# Reading an antibody interface on a bacterial VWA domain

The target, a bacterial VWA domain-containing protein: MQTSYISILLDETGSMSGQEQRVVSGINEYINTLRMKAADKQHNYHVTLNLFDSQRWRKYYRGPLETFPLMERKDYTPGAMTPLYDAIYRTIRNVEKQTDNVKVLIIIDTDGLENASREVGQQQVFNKIKEKESEGWTFVFLGAEMSEFGGAHKAQQKMGLGLKESNSIDFAHGARKKIYHRAACATNSYMDEKSNKSDEAFWERA

The starting antibody Fv: VH: QVQLQESGPELVKPGASVKISCKASGYTFTDYFMSWVKQSNGKSLEWIGIIYPSNGLTNYNQKFKGKATLTVDQASSTAYMQLNSLTSEDSAVYYCVRPNMRDIPFDYWGQGTTLTVSS VL: DIVLTQSPSSIYASLGERVTLTCKASQDIINLLNWFQQKPGKSPKTLIYRASNLYDGVPSRFSGGGSGQDYSLTISSLEFEDIGIYYCLQLRRMPFTFGGGTRLEIK

Co-folded model of the target and the binder:
Amino acid sequence: MQTSYISILLDETGSMSGQEQRVVSGINEYINTLRMKAADKQHNYHVTLNLFDSQRWRKYYRGPLETFPLMERKDYTPGAMTPLYDAIYRTIRNVEKQTDNVKVLIIIDTDGLENASREVGQQQVFNKIKEKESEGWTFVFLGAEMSEFGGAHKAQQKMGLGLKESNSIDFAHGARKKIYHRAACATNSYMDEKSNKSDEAFWERA
Amino acid sequence: QVQLQESGPELVKPGASVKISCKASGYTFTDYFMSWVKQSNGKSLEWIGIIYPSNGLTNYNQKFKGKATLTVDQASSTAYMQLNSLTSEDSAVYYCVRPNMRDIPFDYWGQGTTLTVSS
Amino acid sequence: DIVLTQSPSSIYASLGERVTLTCKASQDIINLLNWFQQKPGKSPKTLIYRASNLYDGVPSRFSGGGSGQDYSLTISSLEFEDIGIYYCLQLRRMPFTFGGGTRLEIK
Repeated sequence: MQTSYISILLDETGSMSGQEQRVVSGINEYINTLRMKAADKQHNYHVTLNLFDSQRWRKYYRGPLETFPLMERKDYTPGAMTPLYDAIYRTIRNVEKQTDNVKVLIIIDTDGLENASREVGQQQVFNKIKEKESEGWTFVFLGAEMSEFGGAHKAQQKMGLGLKESNSIDFAHGARKKIYHRAACATNSYMDEKSNKSDEAFWERA
Repeated sequence: QVQLQESGPELVKPGASVKISCKASGYTFTDYFMSWVKQSNGKSLEWIGIIYPSNGLTNYNQKFKGKATLTVDQASSTAYMQLNSLTSEDSAVYYCVRPNMRDIPFDYWGQGTTLTVSS
Repeated sequence: DIVLTQSPSSIYASLGERVTLTCKASQDIINLLNWFQQKPGKSPKTLIYRASNLYDGVPSRFSGGGSGQDYSLTISSLEFEDIGIYYCLQLRRMPFTFGGGTRLEIK
């Protein structure tokens, strides 16, 4: 049985203030739905959840899906700015160190554009994403409240991330639980496939 | 105060169906799974299945597929288990129990519902 | 399915004795193991969760230990109120499974 690796990168920046319970409920919906789906298919999932802002990198969890400690409101404390390039790059580097012959899914959840990175730039992140996609990794973009940027796909395109359009999704904070339910179903479908190639239409699965 | 209150004892004929309820209070019903457990002969414990009230997803012990059906009513914070085609082997005490997957799994049990299947 | 084997099936012990129950899993359950006590006519009552954590309100004479496939419950000094049946439960994989129980009685 092959282990599947899921890494969630969650925006904990100031613009997320006021959305804390919705964020927590969304993450918990993902974890609980995936637990139910994985039981049917006998999947082995390894999950990381990291939160970021311009002042902090917070490792909430790293380990088996079965032991994930469901979040509470107090576990999510938004503040500061959005160093999205640094956060993505760090996520990739951390996952690289821990993966061997596994499917890898990176989920990026943010409500804003890059504005505070100090370690890497757009080109470095783009190149790293493309490198890992060629190795079979899948990147998924959850863009909350992205209408002012023309939607989640346009927002990530504007940042130059080069993600697949069918792997990006817009949503309002009030829909977080529903979107994370879809994400869990799509994750389970993706991980159930025999191919190790990068997924190009993640959201079409659910 | 977390409480799980089950429906009362049932005396039923073979071949009938029964629906046992478990009303939850003292917590957010949709945030936690609900499980059901069968206890036979005052000792043997068997996990029947689990339901996620948020979305109605279920997982059943293979032994109980076709025998038990788990549902929820979010509005009343109530979980249900329907048992079909009853036989004397279904006579048992049935518990609902909350699997708290954060810290204290199976931390709250209902009081038990005694089911007697008799001619 | 993960099989839990409890040993012994019955214990007869004197007041004040140290009593140890074991629960062996057919595979690694990463400390996702609970212990329950059930007294006659009552619902099961949680004693230990995640192998070694004492549930709120449970006397400190109870402790849990072990890892991997091998787990234990210890009562450091047996009291009359400890009479009952003790069960382990694994929560790593569905279907969740119980041990067959250990009956504890006073000599």

The site is largely helical. One stretch of the target, from E29 to D40, faces heavy-chain loops CDR-H1 and CDR-H2, with K177 and H181 alongside. A second, from E66 to D75, meets CDR-H3 and the light chain.

Antibody residues are marked HC (heavy chain) or LC (light chain) and numbered sequentially along each chain; unmarked residues belong to the target. Each design is built on, and compared with, the best so far, called the working design. All structures and changes in binding here come from computation, not experiment.

## CDR-L3 beside N44 and E66

The first design carries LC R93Y, which appears neutral for predicted binding. The arginine hydrogen-bonds to N44 and forms a salt bridge with E66. Tyrosine keeps the hydrogen bond but has no charge to offer E66, which suggests that this salt bridge contributes little. The working design keeps its arginine.

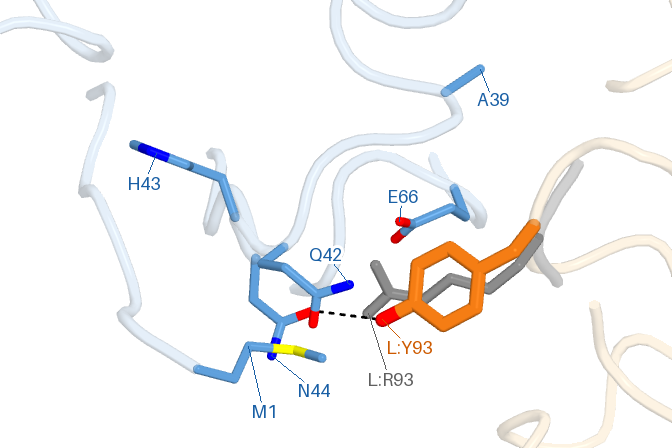
LC R93Y near N44 and E66, with the old side chain in gray, the new one in orange and target residues in blue. Throughout, dashed lines are the polar contacts of just the one model drawn; the text counts only contacts that most of the models share.

## CDR-H2 and the light chain around the E29–D40 stretch

Next, HC S54A and LC L32V go in together, and predicted binding is weaker than in the working design. Alanine lacks the hydroxyl that bonds HC S54 to E29 and K177. Valine, shorter than leucine, gives up the packing against E66 and only grazes T67. HC N55 also loses its bond to T33, while CDR-L3 picks up contacts. Either swap could be responsible, and neither is kept.

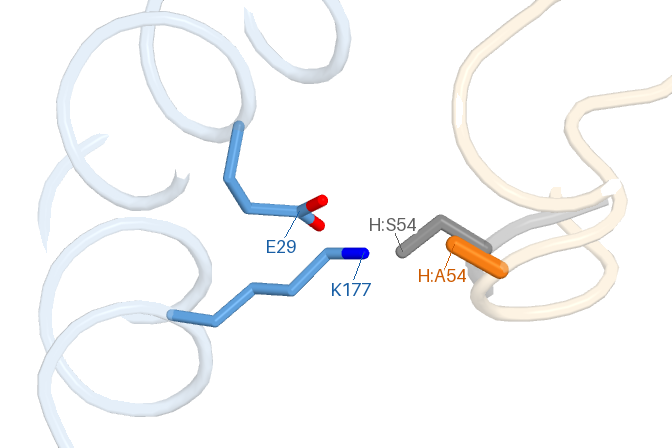
HC S54A beside E29 and K177.

With HC Y52P present, the antibody's hold is expected to loosen sharply. The tyrosine lies against E29 and N32 and hydrogen-bonds to E29. With proline, the complex cannot be modelled reliably, so there are no new contacts to read. Proline removes both the aromatic ring and its hydroxyl, and may also distort the loop. The swap is discarded.

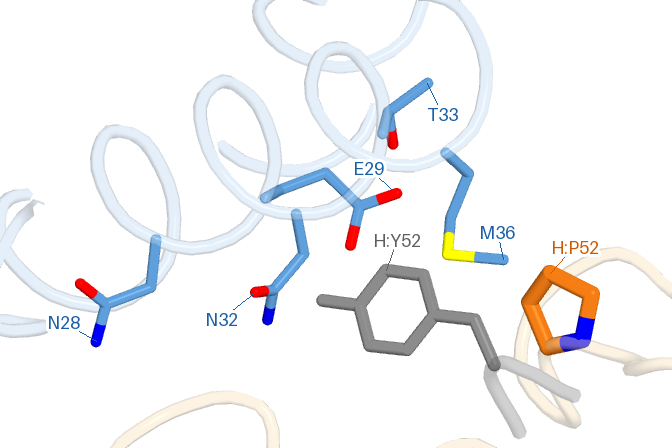
HC Y52P, shown with E29, N32 and their neighbors.

The computed effect of LC M94L on binding is detrimental. Both side chains rest against A39, and the changes elsewhere, including a new bond from LC R92 to N44, do not explain the decline. Flexible methionine may fit this spot better than branched leucine, and it stays.

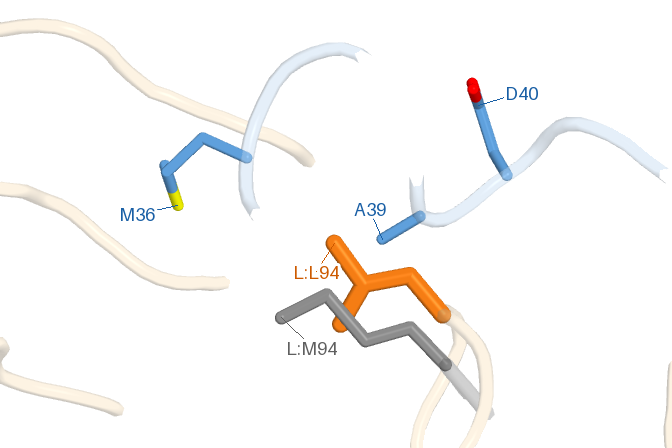
LC M94L beside M36, A39 and D40.

## CDR-H1 against N32

The following design pairs HC Y32F with HC F33Y, which appears to boost predicted binding. HC position 32 has no lasting contact with the target as either residue. At HC position 33, the ring still lies against N32, R35 and M36, and the added hydroxyl bonds to the side chain and backbone of N32. HC Y52 gains a bond to N32 as well.

Tyrosine looks well suited to a surface that mixes polar and greasy groups, but this design cannot divide the credit between the swaps. Both enter the working design.

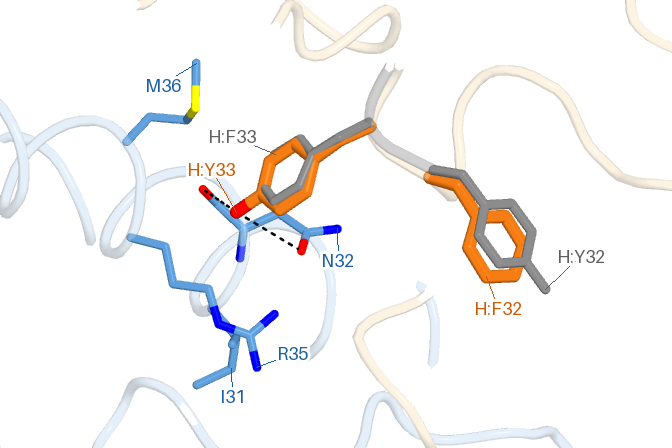
HC F33Y and HC Y32F, with N32, R35 and M36.

## CDR-H2 along E29, T33 and M36

Against the new working design, HC N55G gives about equivalent predicted binding. The asparagine hydrogen-bonds to E29, T33 and H181, and glycine gives all of this up. Exposed hydrogen bonds often do little more than replace bonds to water, and glycine's backbone freedom may offset some of the loss. With no gain, the asparagine remains.

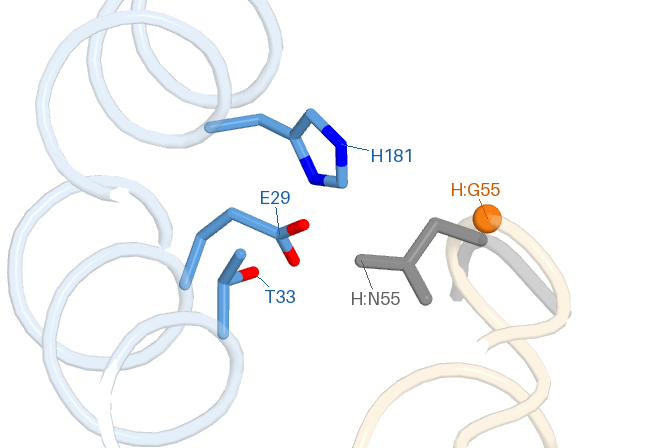
HC N55G near E29, T33 and H181.

Provided HC Y52N is present, the modelled hold loosens greatly. Tyrosine covers E29 and N32 and bonds to both, whereas asparagine only brushes E29. The neighbors suffer too: HC Y33 loses a bond to N32, and HC S54 loses its bond to E29. Together with the proline result, this suggests that the position needs tyrosine's reach and broad ring, which a small polar group cannot replace. The tyrosine is retained.

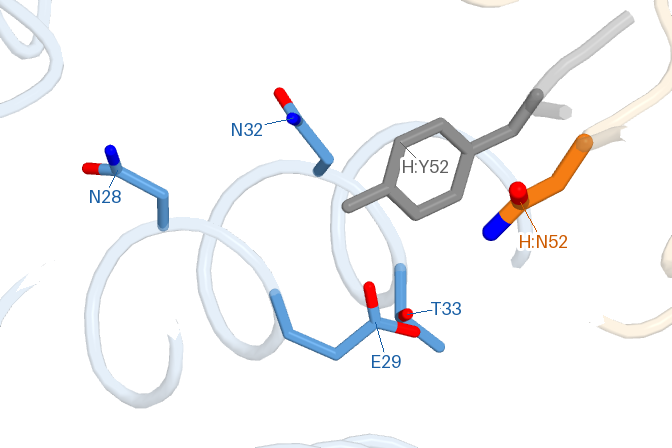
HC Y52N, shown with N28, E29, N32 and T33.

The predicted effect of HC N55L is strongly detrimental. In place of asparagine's bonds to E29, T33 and H181, the model offers no trustworthy bound arrangement. Since glycine loses those bonds harmlessly, their absence is unlikely to be the whole cause. Leucine may be too bulky and greasy for this polar spot, or may resist a backbone turn that asparagine and glycine adopt easily. It is dropped.

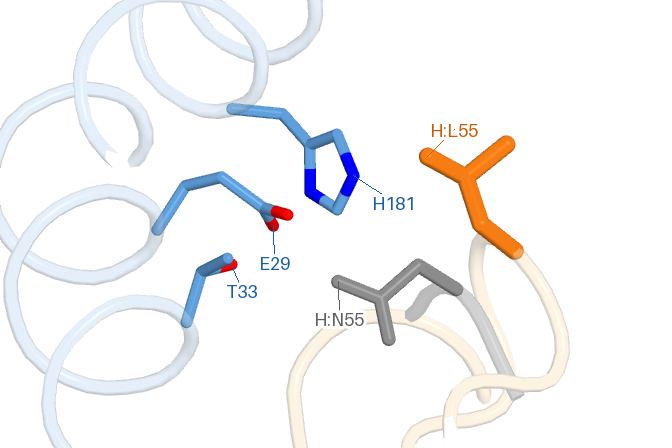
HC N55L near E29, T33 and H181.

In the calculations, HC L57M appears to compromise binding. Methionine contacts M36 and K37 just as leucine does, but HC Y33 loses its bonds to N32 and its contact with R35. A new backbone bond between HC M101 and L70 evidently does not make up the difference. Leucine's compact shape may seat the neighboring loops better, so it stays.

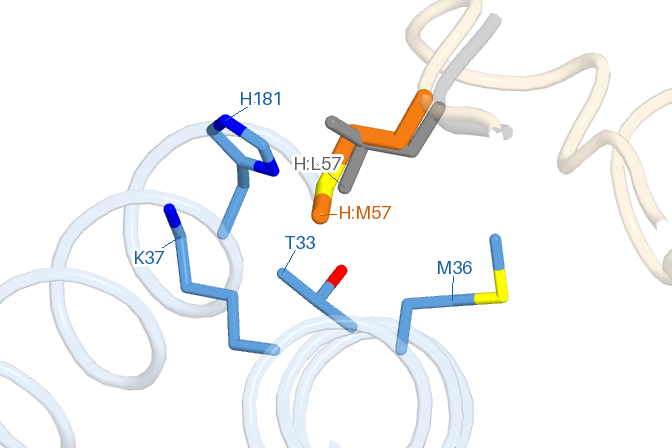
HC L57M beside M36 and K37.

## CDR-L2 and CDR-H3 behind the contact surface

Set against the working design, LC Y55H gives stronger predicted binding. Neither tyrosine nor histidine makes sustained contact with the target. Elsewhere, HC N59 settles against M36 and HC Y33 parts from R35, shifts that do not clearly account for the gain. The effect is presumably indirect, and the swap is carried forward.

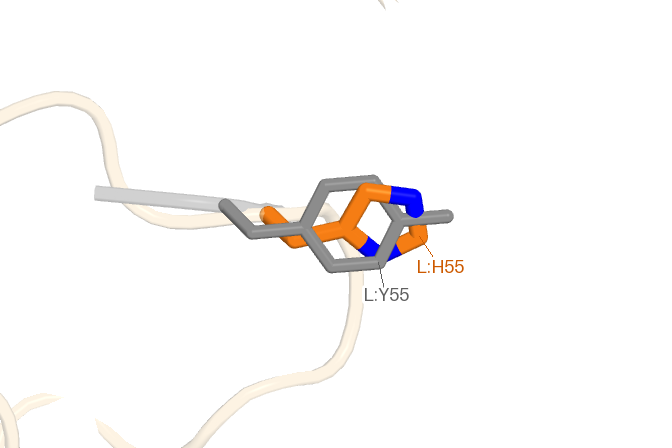
LC Y55H, with no target residue close enough to be drawn.

With HC P105T added, the hold is expected to tighten. This position also stays off the target before and after. Replacing proline frees the CDR-H3 backbone, which may help nearby HC M101 form its backbone hydrogen bond with L70. That bond cannot guarantee a gain, since it also appears with HC L57M. Meanwhile HC T30 and HC D31 lose polar contacts with K177, and HC N59 leaves M36. The threonine joins the working design.

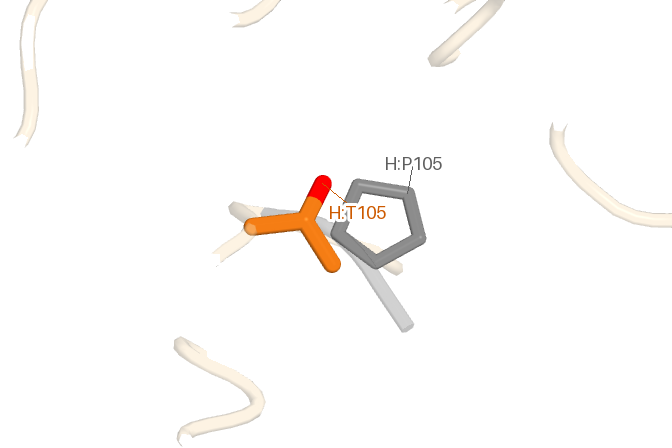
HC P105T, with no target residue near enough to be shown.

## The heavy chain over N32 and M36

The computed effect of HC Y33F combined with HC T58V is about neutral. The restored phenylalanine lies against N32, R35 and M36 but cannot bond to the N32 backbone, and HC Y52 loses its own bond to N32. Threonine and valine, which are similar in shape, both merely skim M36. Neither swap is adopted.

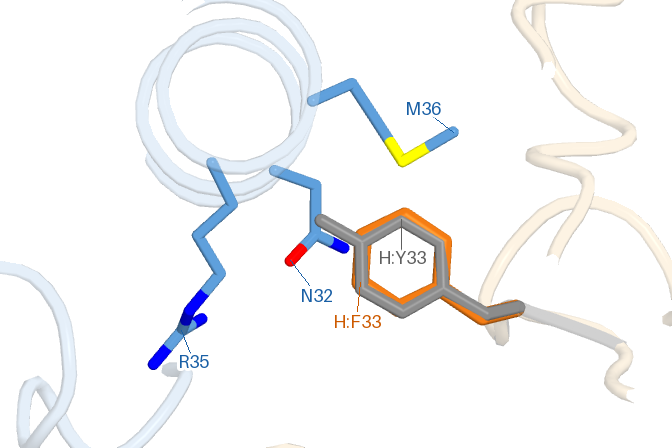
HC Y33F against N32, R35 and M36.

On its own, HC Y33F also appears neutral for predicted binding. The same bonds to N32 disappear, and the ring again covers N32, R35 and M36. In this background, then, the hydroxyl seems dispensable, a caution against crediting it with the earlier gain from HC Y32F and HC F33Y. The working design keeps tyrosine.

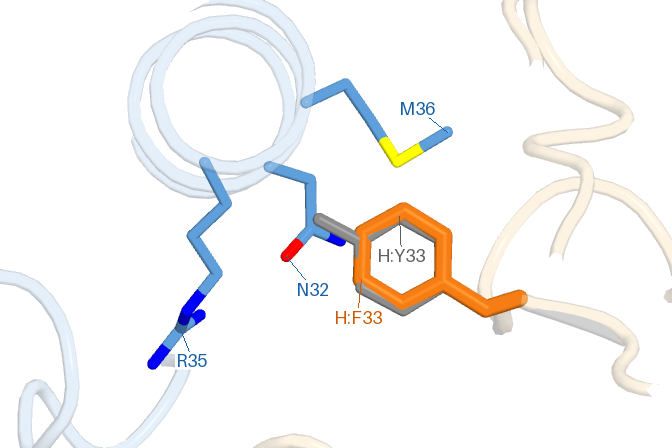
HC Y33F as a single swap, with N32, R35 and M36.

## CDR-H3 and CDR-L3 along the E66–D75 stretch

The next design combines HC R102G and LC R92L, and its predicted binding is far weaker than the working design's. HC R102 stretches across P69, L70 and E72, bonds to the L70 backbone and forms salt bridges with E72 and D75, despite the like charge of K74 nearby. Glycine keeps only faint contact with P69 and L70, and HC M101 loses its grip on L70.

At LC position 92, leucine sits more fully against E66 than arginine does. Losing HC R102 is therefore the likelier cause, though the swaps are not tested separately. Both are rejected.

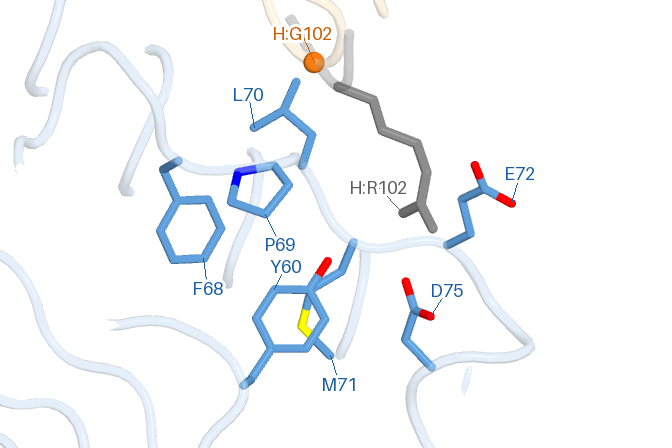
HC R102G, shown with P69, L70, E72 and D75.

## The flanks at K177 and T67

Provided HC S54K is present, the modelled hold loosens markedly. Serine's small hydroxyl bonds to both E29 and K177. Lysine loses those bonds and presses a positive charge up against positive K177. Farther off, HC M101 and HC R102 lose contacts with L70, while LC R93 gains a bond to the H43 backbone. Repulsion and bulk may be shifting the whole antibody, and the serine is kept.

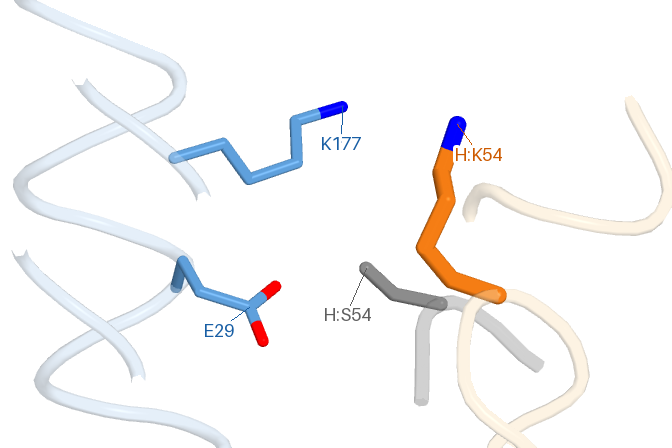
HC S54K beside E29 and K177.

The predicted effect of LC L32N on binding is roughly neutral. Leucine rests against E66 and T67, and asparagine reaches only T67. Elsewhere, gains and losses may cancel: HC R102, for example, loses its salt bridge with E72 but bonds to Y60. This position apparently does not require a hydrophobic side chain. The working design is unchanged.

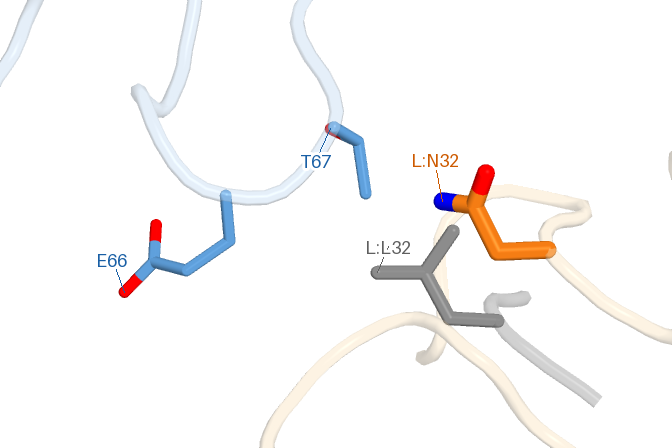
LC L32N beside E66 and T67.

## What this target asks of a binder

The best design overall carries HC Y32F, HC F33Y, HC P105T and LC Y55H. It is predicted to bind far better than the starting antibody, with a confidently modelled interface.

Its sequence: VH: QVQLQESGPELVKPGASVKISCKASGYTFTDFYMSWVKQSNGKSLEWIGIIYPSNGLTNYNQKFKGKATLTVDQASSTAYMQLNSLTSEDSAVYYCVRPNMRDITFDYWGQGTTLTVSS VL: DIVLTQSPSSIYASLGERVTLTCKASQDIINLLNWFQQKPGKSPKTLIYRASNLHDGVPSRFSGGGSGQDYSLTISSLEFEDIGIYYCLQLRRMPFTFGGGTRLEIK

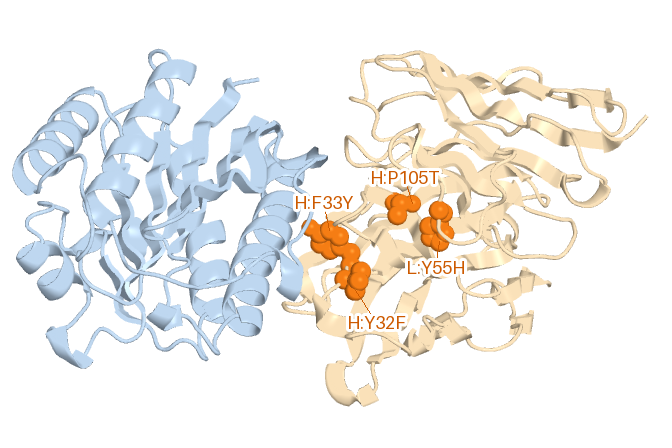
The final complex, with the target in pale blue, the antibody in pale orange and side chains that differ from the start as orange spheres.

Along the E29–D40 stretch, the predictions favor tyrosine at HC position 52, covering E29 and N32, and either tyrosine or phenylalanine at HC position 33, over N32 and M36. A small, polar serine suits HC position 54, between E29 and K177. Shape seems to matter in the hydrophobic contacts: leucine is preferred at HC position 57, against M36 and K37, and methionine at LC position 94, against A39.

On the other stretch, the models favor a backbone bond and packing from CDR-H3 to L70 only as part of a good overall fit, with HC R102 the probable anchor at acidic E72 and D75. Behind the contact surface, they favor threonine at HC position 105 and histidine at LC position 55. There is some latitude at HC position 55 (glycine), LC position 32 (asparagine) and LC position 93 (tyrosine).

The predictions argue most strongly against replacing HC Y52 with a small residue, placing lysine beside K177, putting leucine at HC position 55 and, with less certainty about the cause, removing the side chain of HC R102.